The target is a DNA topology modulation protein from the Terrabacteria group.

Target sequence: MQRIWITGSSGSGKTTLANIIGSKLNIPVYHNDKIFWLDNWQQRPVNEQINIAKGISEKDRWIYEGNRFNYYKKDGRYNRCDTIIFLEINRFTCLYRFVRRYLKYRGTQRPDITEGCIEKIDSDIVKYILFDYPKRKTERQKLFNEAKKDKKNVVILSGKKSINKWLKTL

Starting binder sequence: SPDLFDPETYAKLSDEQQAAVIEVGRLLLRKASREEGHSEEEFEKMFPEMKAVFEKIFEEAAQ

The two are predicted to dock like this:
């Protein structure tokens, strides 16, 4: 495993898992939220996001944590990855973890998000965790099936026990 | 089967049914808290803010 794409809902633990794998395998970690957001929660233009992600995907070794299902083929992420990890965590666990992280970092800067973006909670992110991400399961199933057909290493992780067991095989 | 936490479904419930859905949500979040290894006191301090966000989503859907 040299080029790893990690997917999952907000609050699923994508960032934590990416950092553990990156440390264990000595692979650079790249965070979608640093690509997506400019200062003060302004969205980076989509063509600029694609160019940054393309520059990352062309490297020999990388971990990309984040979803961005609208352009993962255009930025070379899918074509260049050898492994896709699907972090499929219960939506209430994701919500709990997200709110706990918000309370921990309230009014401060998270290390895994763009500098100048202060952690906040609103109805949009809660709607995403509870409804939008779960409703897009069909899209994730299509990606899973395509990745298997293309003979990529596909990993599905659904909880702490399965994650810890899988990490020991590295 | 309808998702009782879905805002459109929730909006059609009686007041008593809505209170029951909120309590189920609370129990599911409490279970998540225990599985994360957090105390009941930590959960009780967090839950009012979680509940407030939930209520805001449901109020927005009722409009």
């Amino acid at each position: 495993m040299q080029r790893i794409w990690i997917t999952g809902s907000s609050g699923s633990g994508k960032t934590t898992l990416a950092n553990i794998i990156g440390s264990k395998l000595n692979i650079p970690v790249y965070h979608n939220d640093k690509i997506f957001w400019l200062d003060n929660w302004q969205q980076r233009p989509v063509n600029e996001q694609i160019n940054i992600a393309k520059g990352i995907s062309e490297k020999d070794r990388w971990i990309y944590e984040g979803n961005r299902f609208n352009y993962y083929k255009k930025d070379g992420r899918y074509n260049r990855c050898d492994t896709i990890i699907f972090l499929e965590i219960n939506r209430f666990t994701c919500l709990y973890r997200f709110v706990r992280r918000y309370l921990k970092y309230r009014g401060t800067q998270r290390p895994d998000i763009t500098e100048g973006c202060i952690e906040k909670i609103d109805s949009d992110i809660v709607k995403y965790i509870l409804f939008d991400y779960p409703k897009r399961k069909t899209e994730r199933q299509k990606l899973f099936n395509e990745a298997k057909k293309d003979k990529k290493n596909v990993v599905i992780l659904s909880g702490k026990k399965s994650i810890n067991k899988w990490l020991k095989t590295l | 089967s309808p998702d009782l936490f879905d805002p459109e479904t929730y909006a059609k419930l009686s007041d008593e049914q809505q209170a029951a859905v909120i309590e189920v949500g609370r129990l599911l979040l409490r279970k998540a808290s225990r599985e994360e290894g957090h105390s009941e006191e930590e959960f009780e301090k967090m839950f009012p803010e979680m509940k407030a966000v939930f209520e805001k989503i449901f109020e927005e859907a009722a409009q």

All structures and binding outcomes described here are computed predictions, not experimental measurements.

## Round 1

F43A, M46Q and M50R alter the binder's third helix. F43 grazes the target's Y96, both methionines rest against Y96 and V99, and M46 also reaches target R100 and L103. The combination is computed to be strongly unfavorable, and the starting design stands. No reliable pose emerges, plausibly because polar and charged side chains suit this largely hydrophobic patch poorly.

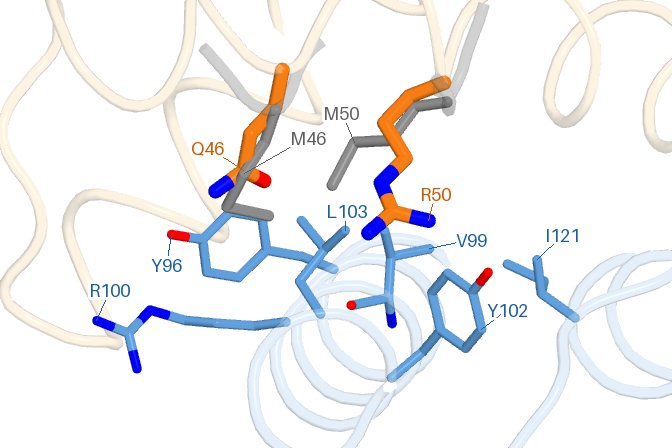
M46Q and M50R overlaid on the earlier pose, with old side chains gray, new ones orange, and target Y96, V99, R100 and neighbors blue. In every panel, a dashed line is a polar contact in that particular model; only those that persist from model to model count as bonds in the text.

## Round 2

E36D shortens an acidic side chain in binder helix 2 that lies against target Y96 and R97 and forms salt bridges with R97 and K160. The substitution is computed to be favorable and is carried forward. D36 keeps the Y96 contact and the R97 bridge, though not the K160 bridge in this model. The contacts do not explain the gain, but aspartate may have less flexibility to lose on binding.

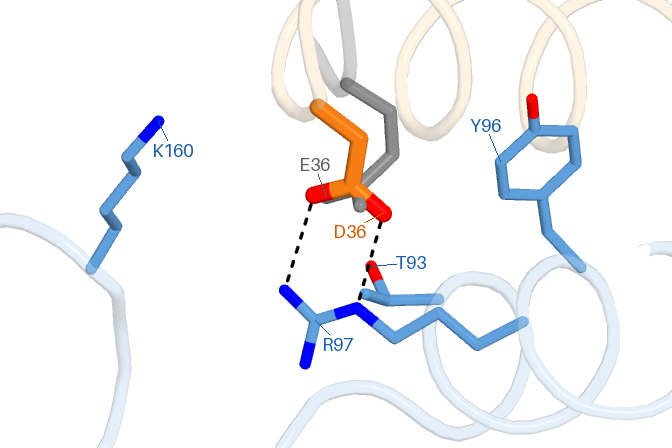
E36D beside target T93, Y96, R97 and K160.

## Round 3

L29P replaces a helix 2 leucine seated against the target's F92 and Y96. Compared with the best design so far, it is computed to be highly unfavorable and is dropped. The binder cannot be placed with confidence. Proline lacks the backbone amide hydrogen that a helix needs, so it probably distorts the helix as well as removing hydrophobic contact.

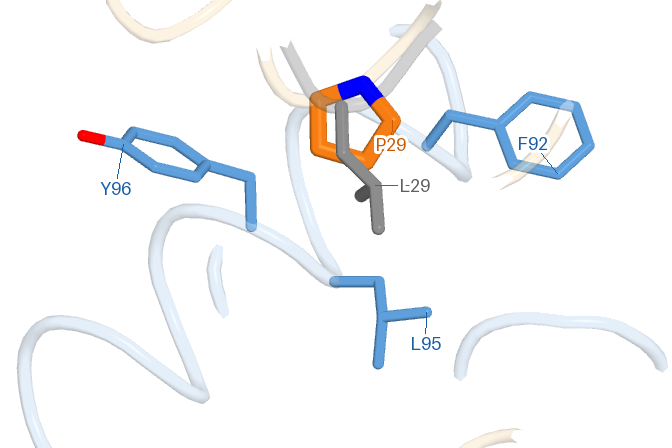
L29P with target F92, L95 and Y96.

## Round 4

This round combines F5I, E49D and F54P. Binder F5 touches target F92, E49 meets target L103 and pairs with R106, and F54 lies against target L95 and L130. The set is computed to be very unfavorable and is discarded. No dependable complex is predicted. A proline within helix 3 is a likely cause, although its effect is not isolated.

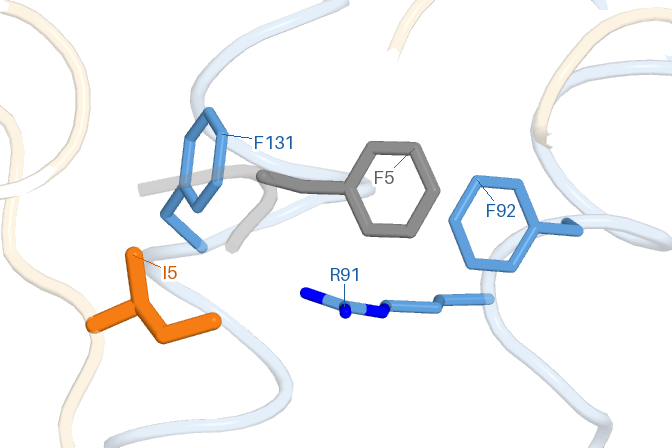
F5I overlaid on the earlier pose, near target R91, F92 and F131.

## Round 5

F5Y and P7I change binder residues that contact target F92 and F131, respectively, while K56F changes one with no steady partner. Together they are computed to be strongly unfavorable, and none is kept. The pose becomes uncertain. The added hydroxyl or the loss of proline's rigidity may unsettle the binder's N-terminal region, but K56F could also contribute.

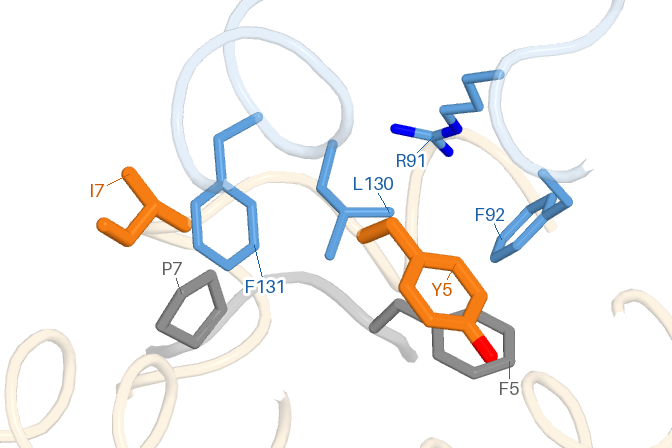
F5Y and P7I with target R91, F92, L130 and F131.

## Round 6

F5V replaces the binder ring that meets target F92, and M50R replaces the methionine on target Y96 and V99. Computed to be highly unfavorable, the pair is set aside. It yields no trustworthy pose. Valine may cover too little surface, and arginine's charge may be costly to bury, but the effects cannot be separated.

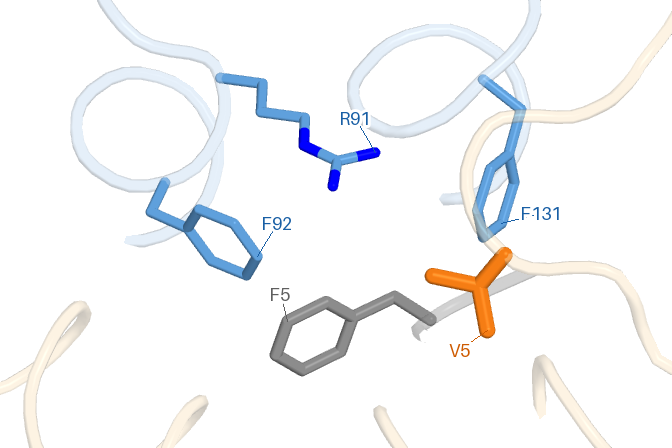
F5V overlaid on the earlier pose, beside target R91, F92 and F131.

## Round 7

S33M, D36E and H38F all affect binder residues touching target Y96. S33 hydrogen-bonds to that tyrosine, H38 hydrogen-bonds to both it and target R100, and D36 pairs with target R97. The result is computed to be very unfavorable, leaving the best design so far unchanged. No binding arrangement is reliably predicted. Lost hydrogen bonds and added bulk probably matter more than the return to glutamate, which the starting design accommodates.

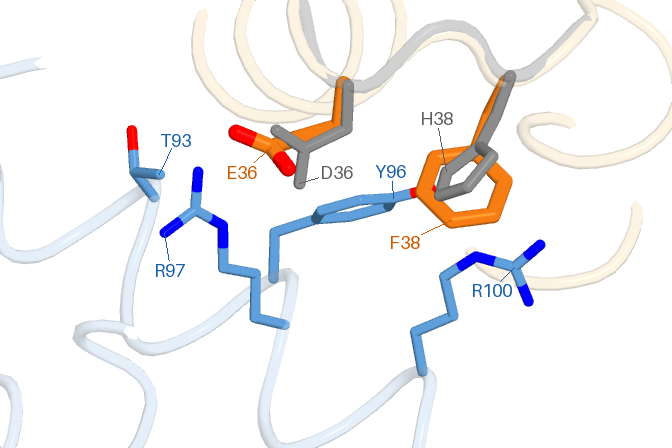
D36E and H38F overlaid on the earlier pose, with target T93, Y96, R97 and R100.

## Round 8

M50W alone enlarges the binder side chain resting on target Y96 and V99. It is computed to be strongly unfavorable, so methionine stays. W50 contacts target L95 in place of the former partners. Hydrophobicity alone seems insufficient here: a slender, flexible chain probably fits where a rigid indole cannot.

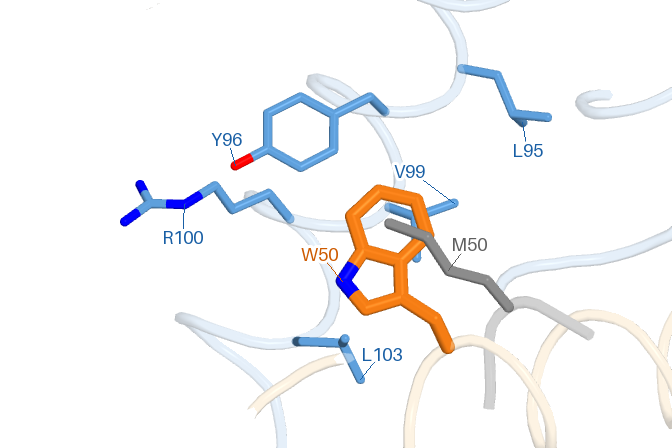
M50W among target L95, Y96, V99, R100 and L103.

## Round 9

D6L and E49V exchange two binder acids for hydrophobic residues. In the best design so far, D6 only brushes target F131, while E49 touches target L103 and forms a salt bridge with R106. The pair is computed to be strongly favorable, and both are adopted.

L6 now sits against F131, and V49 retains L103 while giving up the bridge. Binder F5 also gains contact with F131, and binder E60 gains a hydrogen bond to target S123. Fuller burial of the F131 ring is a plausible source of the improvement, although neither substitution is tested alone.

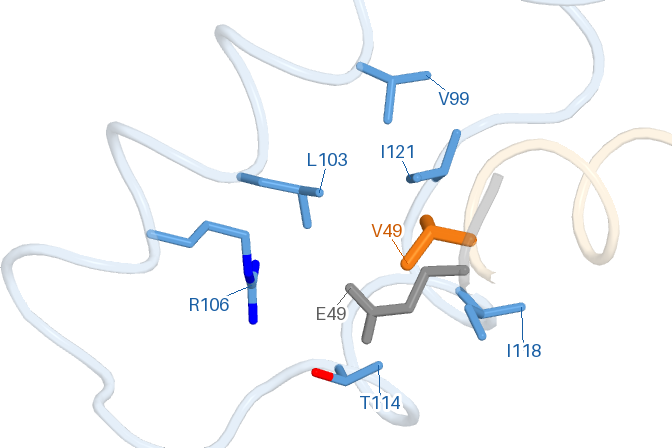
E49V with target L103, R106 and nearby residues.

## Round 10

E59A removes a helix 3 carboxylate that has no steady contact with the target. The change is computed to be essentially neutral and is not retained. Alanine finds no partner either, consistent with a position outside the interface.

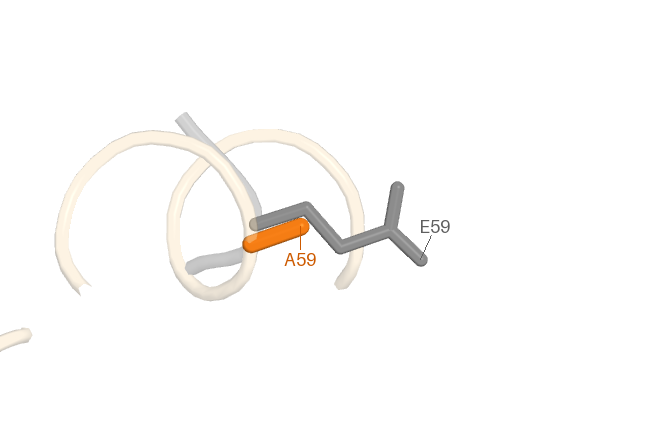
E59A, with no target residue close enough to draw.

## Round 11

L28K changes a binder residue lying against target F92, while E40D and K45A change helix 3 residues without lasting target contacts. The three are computed to be favorable as a group and enter the best design so far. K28 still touches F92, presumably through its hydrocarbon stem, and D40 and A45 remain unengaged. At target Y96, binder F43 gains packing as H38 loses it. A small repositioning or altered surface charge may help, but no single substitution can be credited.

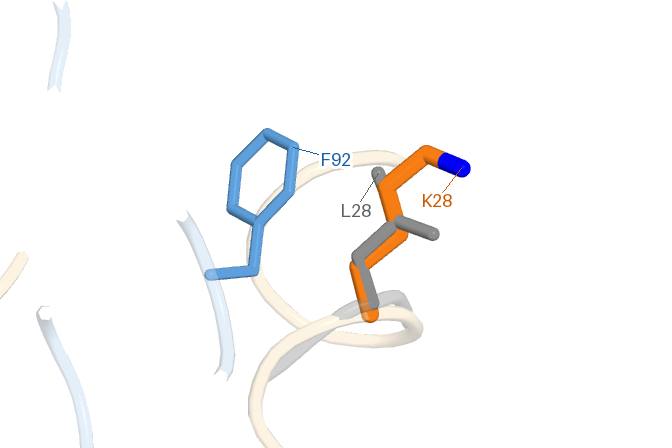
L28K beside target F92.

## Round 12

K31R, P48R and E59A involve binder positions that make no persistent contact with the target. This variant is computed to be unfavorable and is dropped. The new side chains also stay clear of the target. Elsewhere, binder E35 gains a backbone hydrogen bond with target K160 and binder F54 meets target L130, while binder E60 loses its bond to S123. These mixed shifts offer no clear explanation.

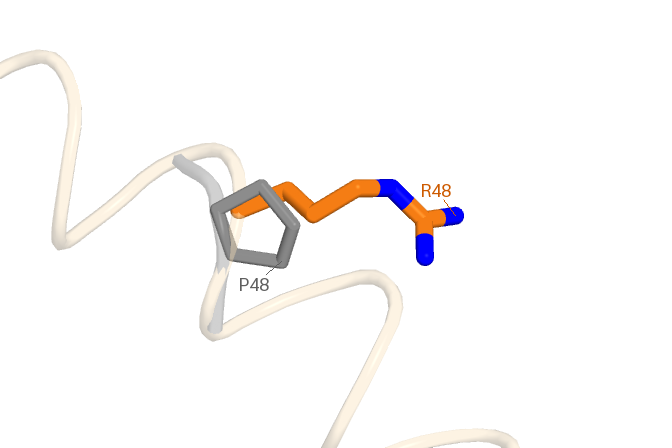
P48R, with no target residue within drawing distance.

## Round 13

D36T replaces the binder aspartate, which by now bridges target R97 and K160. Alongside it, M46I replaces the methionine spanning target Y96, V99, R100 and L103. The pair is computed to be unfavorable, and neither is kept. T36 merely skims Y96 and R97, and I46 no longer reaches V99, although binder H38 regains packing against Y96. Lost charge pairing and isoleucine's shorter reach could both contribute.

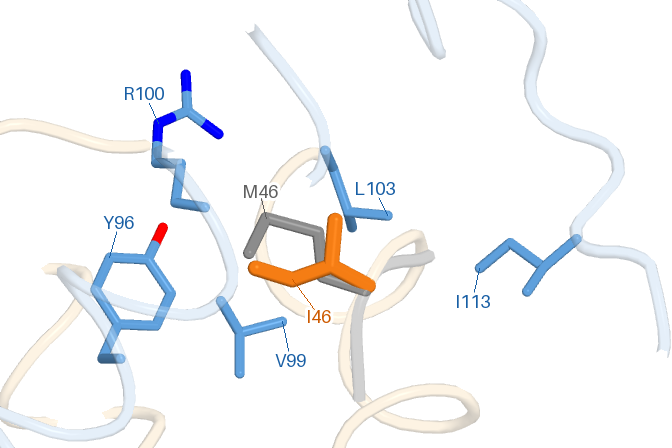
M46I with target Y96, V99, R100, L103 and I113.

## Round 14

M46Y changes the same methionine on target Y96, V99, R100 and L103, and A45Q changes its unengaged neighbor. The net effect is computed to be about neutral, so the best design so far stands. Y46 keeps R100 and L103 but loses Y96 and V99, and Q45 grazes target I113. Binder H38 gains packing against Y96, and binder E35 a backbone hydrogen bond with target K160, which may offset those losses.

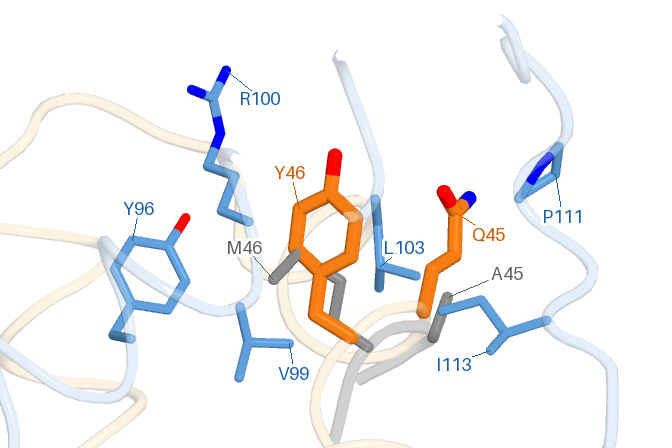
M46Y and A45Q near target Y96, V99, R100, L103 and I113.

## Round 15

D3S and E42L replace binder acids that form salt bridges with target R91 and R100, respectively. Removing both charges is computed to be highly unfavorable, and the acids stay. The model settles on no reliable pose. These widely separated bridges may help orient the binder, though their individual importance is unresolved.

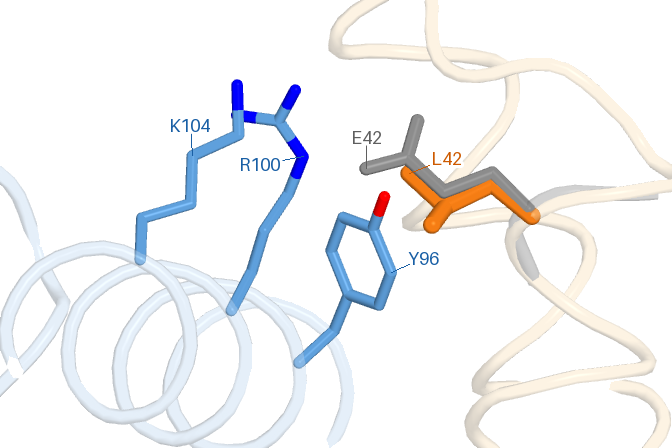
E42L overlaid on the earlier pose, near target Y96, R100 and K104.

## Round 16

K56R preserves the charge of a helix 3 residue that lightly touches target E119. It is computed to make little difference and is not adopted. R56 hydrogen-bonds to target S123 and the backbone of I121, while binder D36 loses its bridge to target K160. The changes may cancel, or the new bonds may simply replace bonds to water.

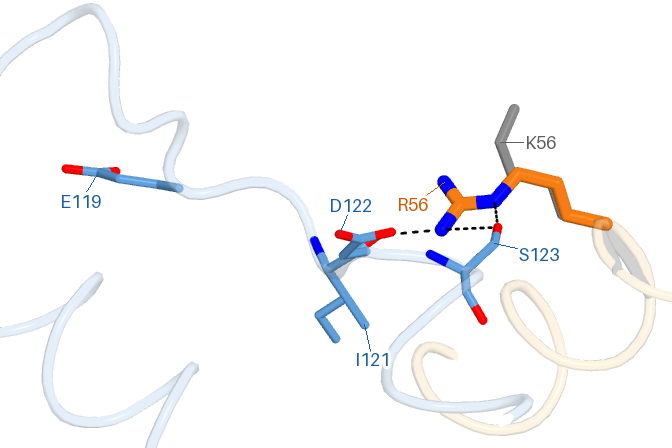
K56R with target E119, I121, D122 and S123.

## Round 17

L29R replaces the binder leucine now nestled against target F92, L95 and Y96. The substitution is computed to be very unfavorable and is rejected. No confident placement remains, probably because a charged group is poorly solvated among these side chains. Together with L29P, this suggests a need for a hydrophobic residue compatible with a helix.

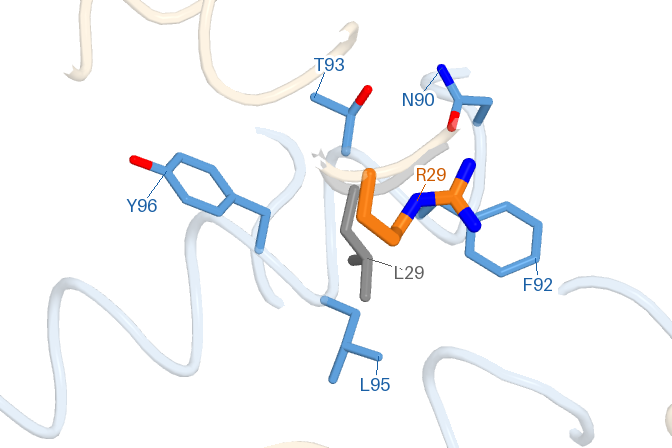
L29R overlaid on the earlier pose, with target F92, L95, Y96 and neighbors.

## Round 18

A32W puts tryptophan where a binder alanine meets target T93 and Y96. This is computed to be strongly unfavorable, and alanine is retained. W32 lies against target N90 and F92 instead. Binder F5, K28 and L29 lose contact with target F131, F92 and L95, respectively, while binder M50 picks up L95 and binder D36 gains a backbone hydrogen bond with target K160. The bulky ring probably displaces helix 2 from its close fit.

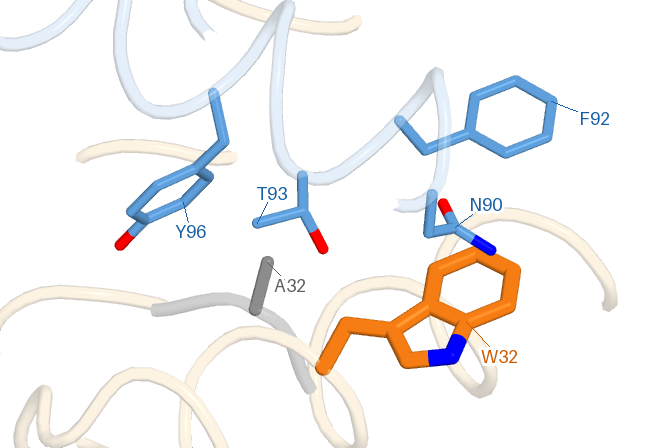
A32W beside target N90, F92, T93 and Y96.

## What the predictions favor

The best design overall comes from round 11 and carries D6L, L28K, E36D, E40D, K45A and E49V. It is computed to be far more favorable than the starting design, with a confidently predicted interface.

Final binder sequence: SPDLFLPETYAKLSDEQQAAVIEVGRLKLRKASREDGHSDEEFEAMFPVMKAVFEKIFEEAAQ

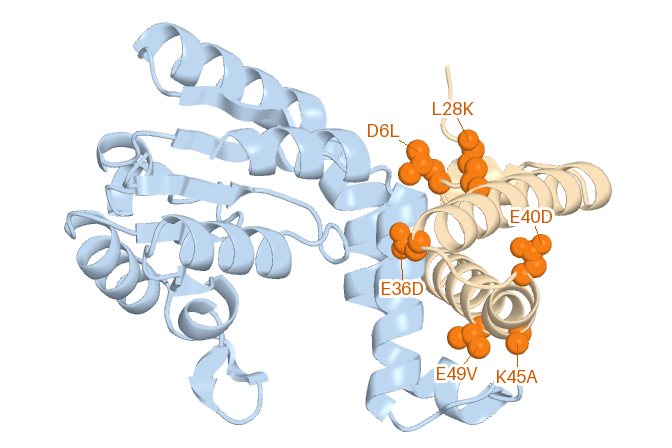
The final complex, with the target pale blue, the binder pale orange and side chains differing from the start as orange spheres.

The predictions favor a closely fitted hydrophobic center over target F92, L95, Y96, V99 and L103. Single substitutions give the clearest evidence, supporting leucine at binder position 29, a small residue at 32 and flexible methionine at 50. Binder F43 and M46 extend this surface, although tyrosine at 46 is tolerated alongside A45Q. Binder S33 and H38 supply hydrogen bonds to Y96.

Around this center, the favored design covers target F131 with nonpolar F5, L6 and P7, and places A52, V53 and I57 along target I118, I121 and V126. Acids at binder positions 3, 36, 42 and 60 meet target R91, R97 and K160, R100, and K127, respectively, with aspartate preferred to glutamate at 36. Most of these outer assignments rest on modelled contacts or combined substitutions, and not every bridge is needed, as the exchange of E49 shows.

The predictions disfavor proline at the tested positions within the contacting helices, charge in the hydrophobic center, tryptophan at 32 or 50, and joint removal of the acids at 3 and 42. They favor keeping the center snug and nonpolar, with acidic side chains facing the target's basic rim.